The target is GreA 1, a transcription elongation factor from Lactobacillaceae, possibly represented here by a single domain. Its site combines helices, strands and loops, with hydrophobic side chains lying between an acidic patch and a group of basic residues.

Target sequence: MEPTFNKMTAAGYHAIEQEIEDLKQQRPERIRILAAAAALGDRSENAEYSSAKRDLGRLESRLRYLNKQLQYAQIVQPADNDQLDIGKFVTIEFLDDHDQITYQLVGKQEANLEQQKISFTSPIGQALANHTVDDVVTVNAPNGAYQVKVIAVKRA

Starting minibinder, 92 residues long: GERRRRLRRRRAGLMIQQIKRRPDVIRRNPRILRDPLVVRDIVAFVWKTRGPAAAEGLVRAAERHAPDDPEIVQNFRDAVVRAGARAAARAR

All structures and outcomes came from a prediction model, so real binding may differ.

At the start, the binder's first helix ran from the target's acidic Asp96, Asp97 and Asp99, past Leu113 and Pro142, to Lys108. Its second helix faced target Arg62, and its third met target Glu114. Each step was compared with the working design, the best variant so far, and swaps were carried forward only if they improved on it.

In step 1, R27Y with I32V was predicted to be very harmful to binding. Binder Arg27 had formed a salt bridge with target Glu19 while lying near the like-charged Arg62, and binder Ile32 had rested against target Leu113 and Glu114. The variant could not be placed reliably. Losing the ion pair, shortening the hydrophobic side chain, or both may have been responsible.

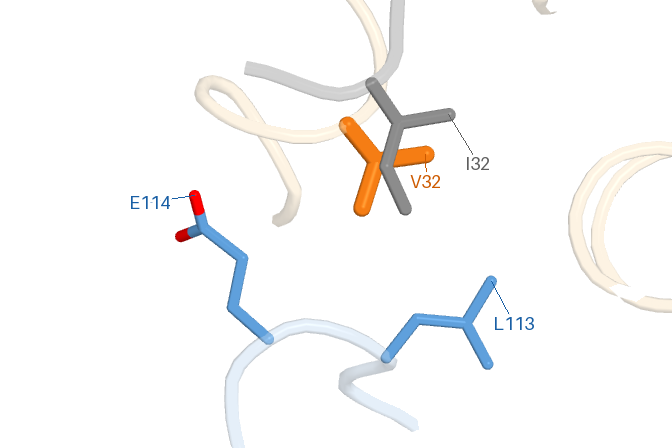
I32V beside target Leu113 and Glu114, with the old side chain gray, the new one orange and target residues blue. Dashes in these pictures mark polar contacts in a single prediction; the description keeps to bonds found in a majority of the models.

Step 2, G13I with N29L, was a loss for modelled binding. Binder Gly13 had only grazed target Pro142 and Asn143, while binder Asn29 had hydrogen-bonded to the backbone of target Leu113 and Glu114. A leucine side chain cannot make those bonds, and isoleucine adds bulk, but no dependable complex emerged to show which mattered.

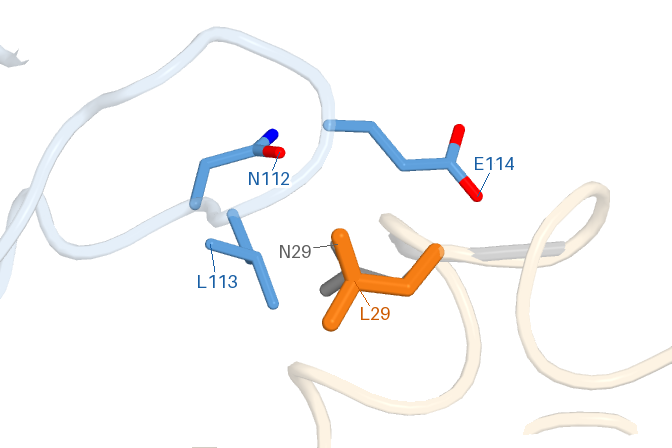
N29L overlaid on the earlier pose, near target Asn112, Leu113 and Glu114.

R6Y, in step 3, was expected to leave the binder holding the target less tightly. Binder Arg6 had lain against target Asp97 and formed a salt bridge with it. The variant's placement was uncertain, but a neutral ring presumably could not replace a positive charge beside this acidic loop.

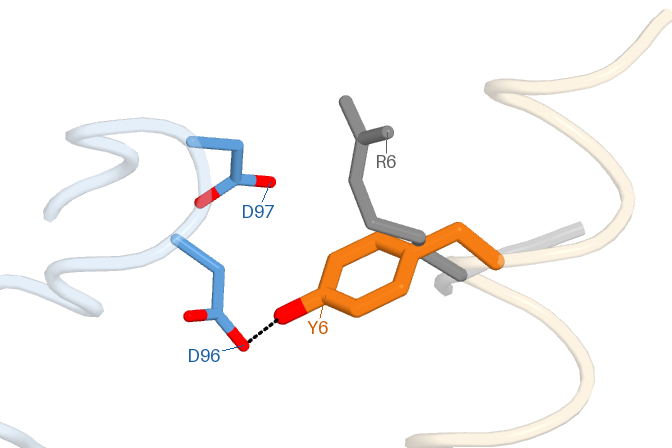
R6Y beside target Asp96 and Asp97.

With R6H and L14V, step 4 ranked far below the working design in predicted binding. Histidine is shorter than arginine and mostly neutral, making it a poor partner for target Asp97. Valine has less reach than binder Leu14, which had touched target Leu113. Either could have contributed, and the model found no convincing arrangement.

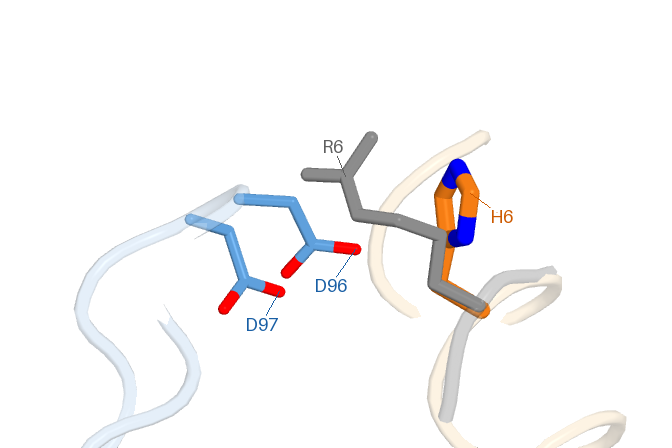
R6H overlaid on the earlier pose, near target Asp96 and Asp97.

For the G13R variant of step 5, computed binding deteriorated sharply. Binder Gly13, having no side chain, had sat just within reach of target Pro142 and Asn143. A long, charged arginine may have been hard to accommodate there, although no reliable structure was available to confirm this.

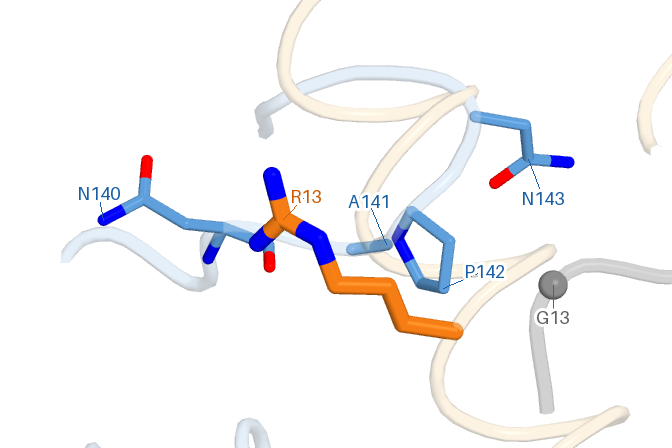
G13R overlaid on the earlier pose, near target Ala141, Pro142 and Asn143.

In step 6, R21H with N29V was inconsequential for predicted binding. Binder Arg21 had hydrogen-bonded to target Thr121 but lain close to the positive Lys108; histidine made no lasting contact. Binder Val29 nestled against target Leu113 and Glu114 without asparagine's hydrogen bonds. Reduced repulsion and new packing may have offset the lost bonds.

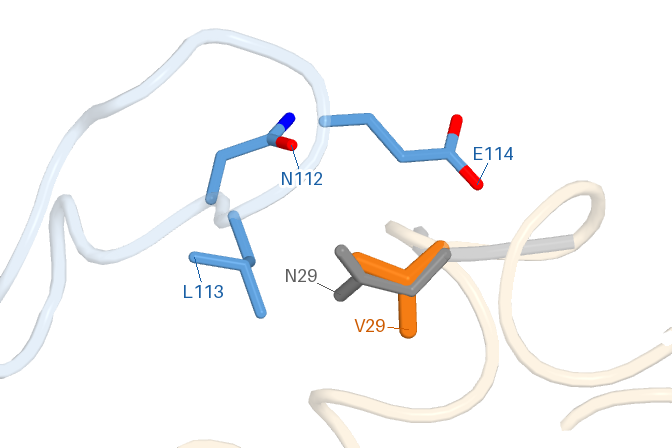
N29V beside target Asn112, Leu113 and Glu114.

Step 7, F45W, was binding-neutral in the model. Phe45, on the binder's fourth helix, had leaned on target Pro142 and Asn143, whereas tryptophan touched only Pro142. The larger ring apparently found no further useful surface.

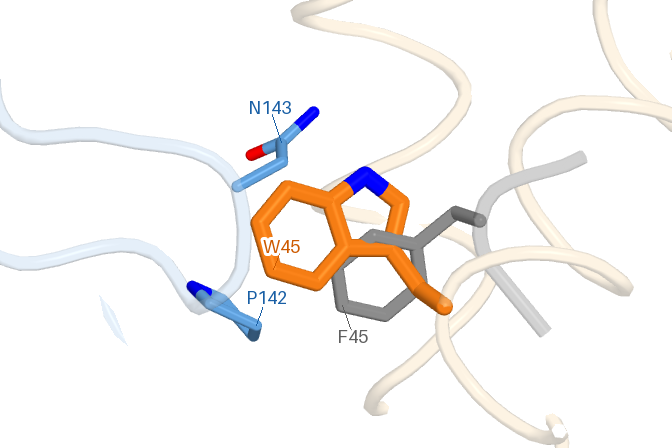
F45W beside target Pro142 and Asn143.

D24E and R31K, in step 8, were expected to leave binding about as tight as before. Binder Glu24 kept the salt bridge to target Arg62 and added a hydrogen bond to target Tyr65. Binder Lys31, like arginine, touched target Glu114 and bonded to it through its own backbone. Both swaps preserved charge, which probably explains the tolerance.

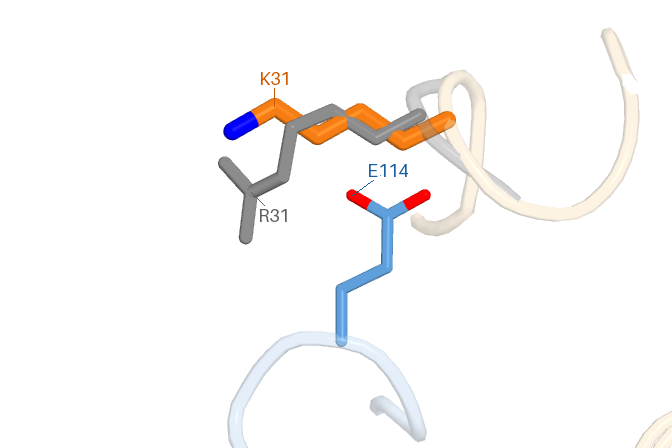
R31K beside target Glu114.

With R11L and R21V, step 9 ranked far above the working design in predicted binding. Binder Arg11 had scarcely reached target Leu113, whereas leucine packed against it. Binder Val21 gave up the hydrogen bond to target Thr121 but rested on target Lys108 without repelling it. Better hydrophobic contact and less charge conflict plausibly helped, though their shares could not be separated. Both swaps entered the working design.

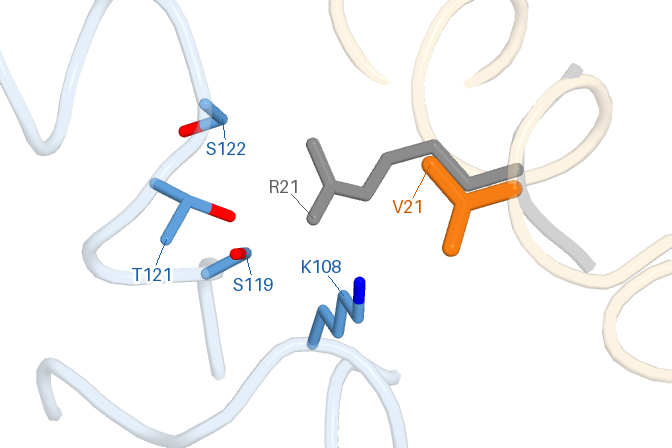
R21V among target Lys108, Ser119, Thr121 and Ser122.

For the R10A and P67A variant of step 10, modelled binding deteriorated. Binder Arg10 had touched target Phe94 and formed salt bridges with Asp96 and Asp97. Alanine contacted target Phe94 and Tyr146 but offered no charge. Binder position 67 lost a glancing contact with target Arg58, and binder Leu11, Gln17 and Gln18 also lost packing, so the cost may have been spread along the first helix.

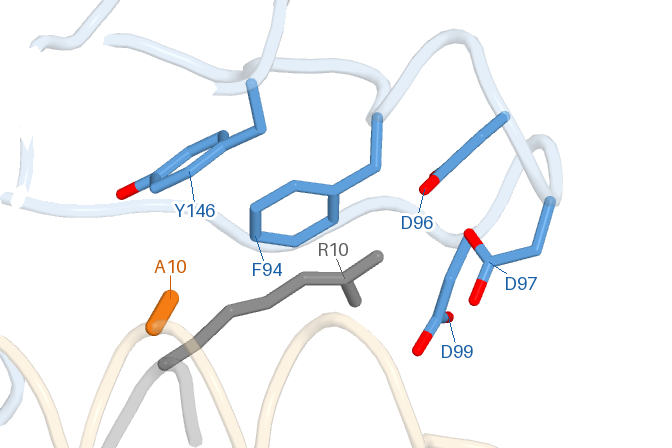
R10A among target Phe94, Asp96, Asp97 and Tyr146.

In step 11, R10N with Q17E made little difference to computed binding. Binder Asn10 lost the salt bridges but stayed on target Phe94 and hydrogen-bonded to Tyr146. Binder Glu17 touched target Pro123 and Pro142, where glutamine had touched Ser122 and Pro123. Binder Arg6 gained a salt bridge to target Asp99, perhaps helping to compensate. Neither swap was kept.

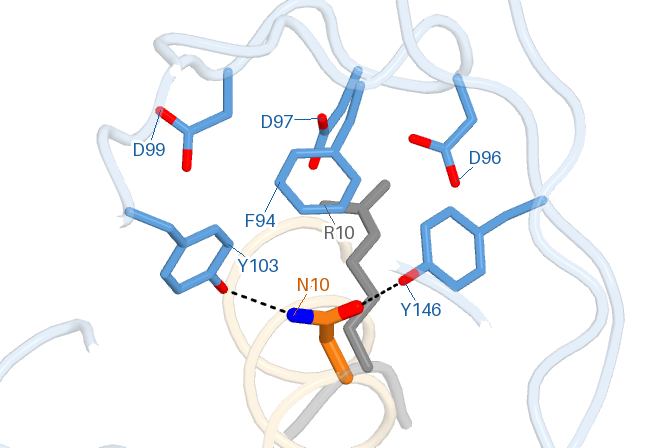
R10N among target Phe94, Asp96, Asp97 and Tyr146.

Step 12, R10S with L11I, was a large predicted loss for binding. Serine could not reproduce binder Arg10's salt bridges to the acidic loop, and isoleucine, which branches near the backbone, may have suited the helix or target Leu113 less well than leucine. Without a trustworthy complex, both explanations remained tentative.

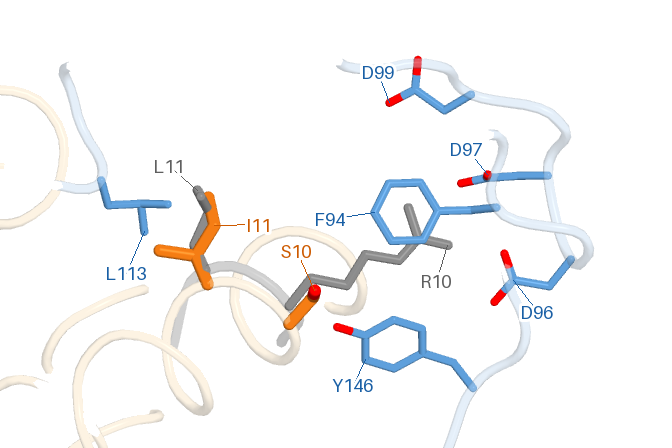
R10S and L11I overlaid on the earlier pose, near target Phe94, Asp96, Asp97 and Leu113.

F45M, in step 13, was expected to leave the binder holding the target more tightly. Methionine kept the contact with target Asn143 and released Pro142. Binder Leu14 and Gln17 now reached target Ile124, with Gln17 hydrogen-bonding to its backbone, although some contacts disappeared, including binder Leu11's with target Leu113. A flexible side chain may have let the first helix settle differently. The swap was carried forward.

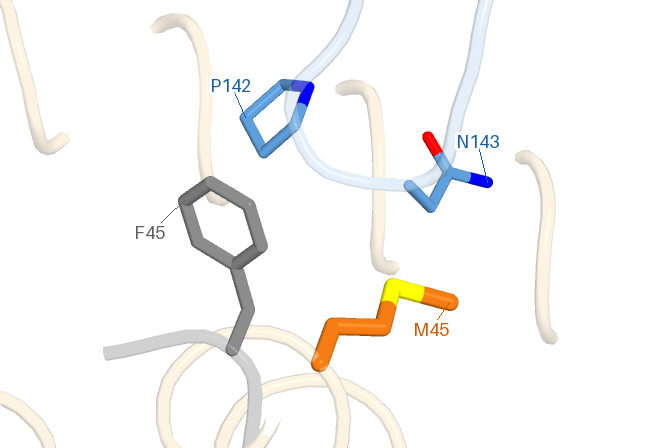
F45M beside target Pro142 and Asn143.

With M15V and Q18V, step 14 fell far below the working design in modelled binding. Binder Met15 had lain against target Leu113. Binder Gln18 by now packed against target Leu113 and Ile118 and hydrogen-bonded to Ser122 and the backbone of Ser119. Valine is short, lacks polar side-chain atoms and favors helices less, any of which might explain why no clear binding arrangement emerged.

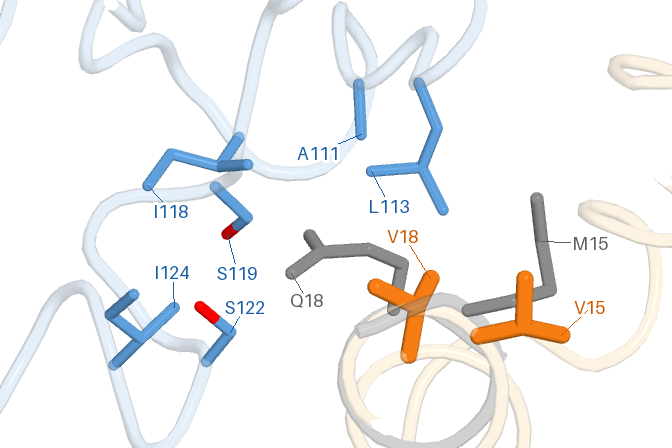
M15V and Q18V among target Leu113, Ile118, Ser119 and Ser122.

For the L7P and L14M variant of step 15, predicted binding deteriorated greatly. Binder Leu7 had merely brushed target Asp99, while Leu14 had sat against target Leu113 and Ile124. Neither replacement held a contact, the binder shifted, and its Arg3 and Arg6 lost their salt bridges. Proline lacks the backbone hydrogen that a helix needs, making it a likely cause, but methionine was not tested alone.

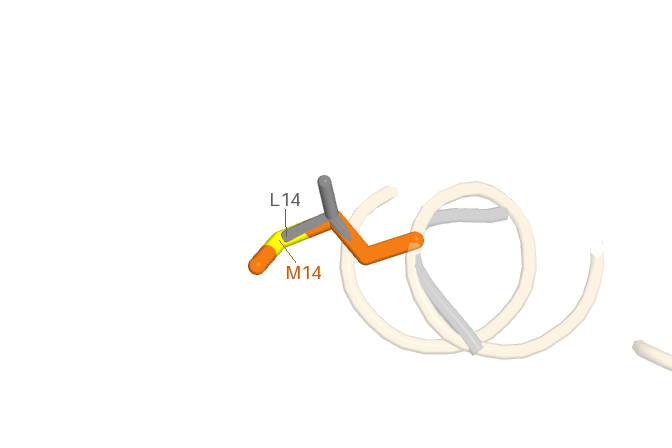
L14M, with the old binder overlaid on the new pose.

In step 16, Q17E with R22D was beneficial for computed binding. Binder Arg22 had hydrogen-bonded to target Tyr65 and Gln69 but placed a positive charge beside Lys108. Aspartate lost those bonds and touched the lysine with a complementary charge. Binder Glu17 retained glutamine's hydrogen bonds to target Tyr146 and the Ile124 backbone, and added packing against Ala141 and Tyr146. Charge matching and closer packing may both have helped, and the pair joined the working design.

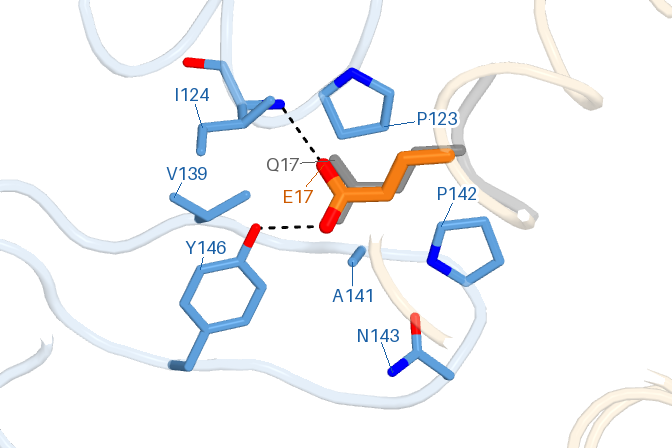
Q17E among target Pro123, Ile124, Ala141 and Tyr146.

Step 17, M15L with D22N, was predicted to be binding-neutral. Binder Leu15 covered target Leu113 as methionine had. Binder Asn22 stayed against target Lys108 and hydrogen-bonded to its backbone and to Tyr65, suggesting that a neutral polar residue could stand in for the acid.

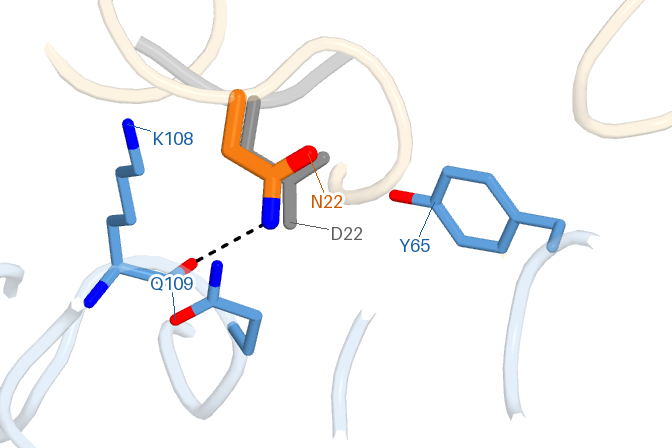
D22N beside target Tyr65, Lys108 and Gln109.

G13Y, in step 18, was expected to leave binding about as tight. Binder Gly13 had hardly met target Asn143, whereas tyrosine lay against target Tyr146. In this version of the binder a large ring evidently fitted, so size alone may not explain the earlier results with isoleucine and arginine.

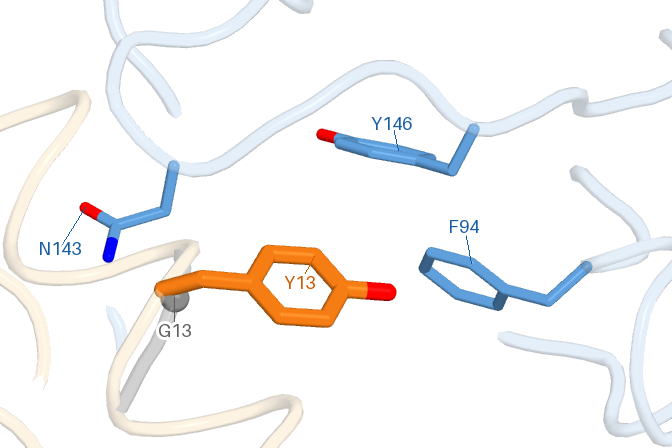
G13Y among target Phe94, Asn143 and Tyr146.

The best design overall came from step 16. It carried R11L, Q17E, R21V, R22D and F45M, had a confidently modelled interface, and ranked far above the start in predicted binding.

Final sequence: GERRRRLRRRLAGLMIEQIKVDPDVIRRNPRILRDPLVVRDIVAMVWKTRGPAAAEGLVRAAERHAPDDPEIVQNFRDAVVRAGARAAARAR

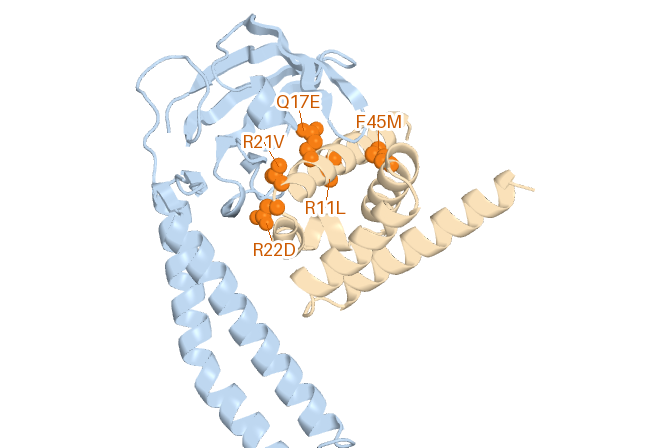
The final complex, with the target pale blue, the binder pale orange and side chains that differ from the start as orange spheres.

Taken together, the predictions favored a first helix whose chemistry followed the target's surface. Binder Arg6 and Arg10 supplied positive charge to the acidic patch, although Asn10 was tolerated alongside Q17E. In the middle, binder Leu14 and methionine or leucine at 15 covered target Ile124 and Leu113, while binder Glu17 and Gln18 combined packing with hydrogen bonds to the target backbone. Near target Lys108, the favored variants had valine at binder position 21 and aspartate or asparagine at 22 in place of arginines.

Further along, an acid at binder position 24 paired with target Arg62, and binder residues 29, 31 and 32 held the target loop around Glu114. Binder Met45 was preferred to aromatic rings, and Leu11 arrived in a favorable pair, though neither kept a steady contact in the final complex. The predictions argued against replacing Arg6 or placing arginine at 13. Less certainly, because those swaps came in pairs, they also disfavored proline within the first helix and valine at binder positions 14, 15, 18 and 32.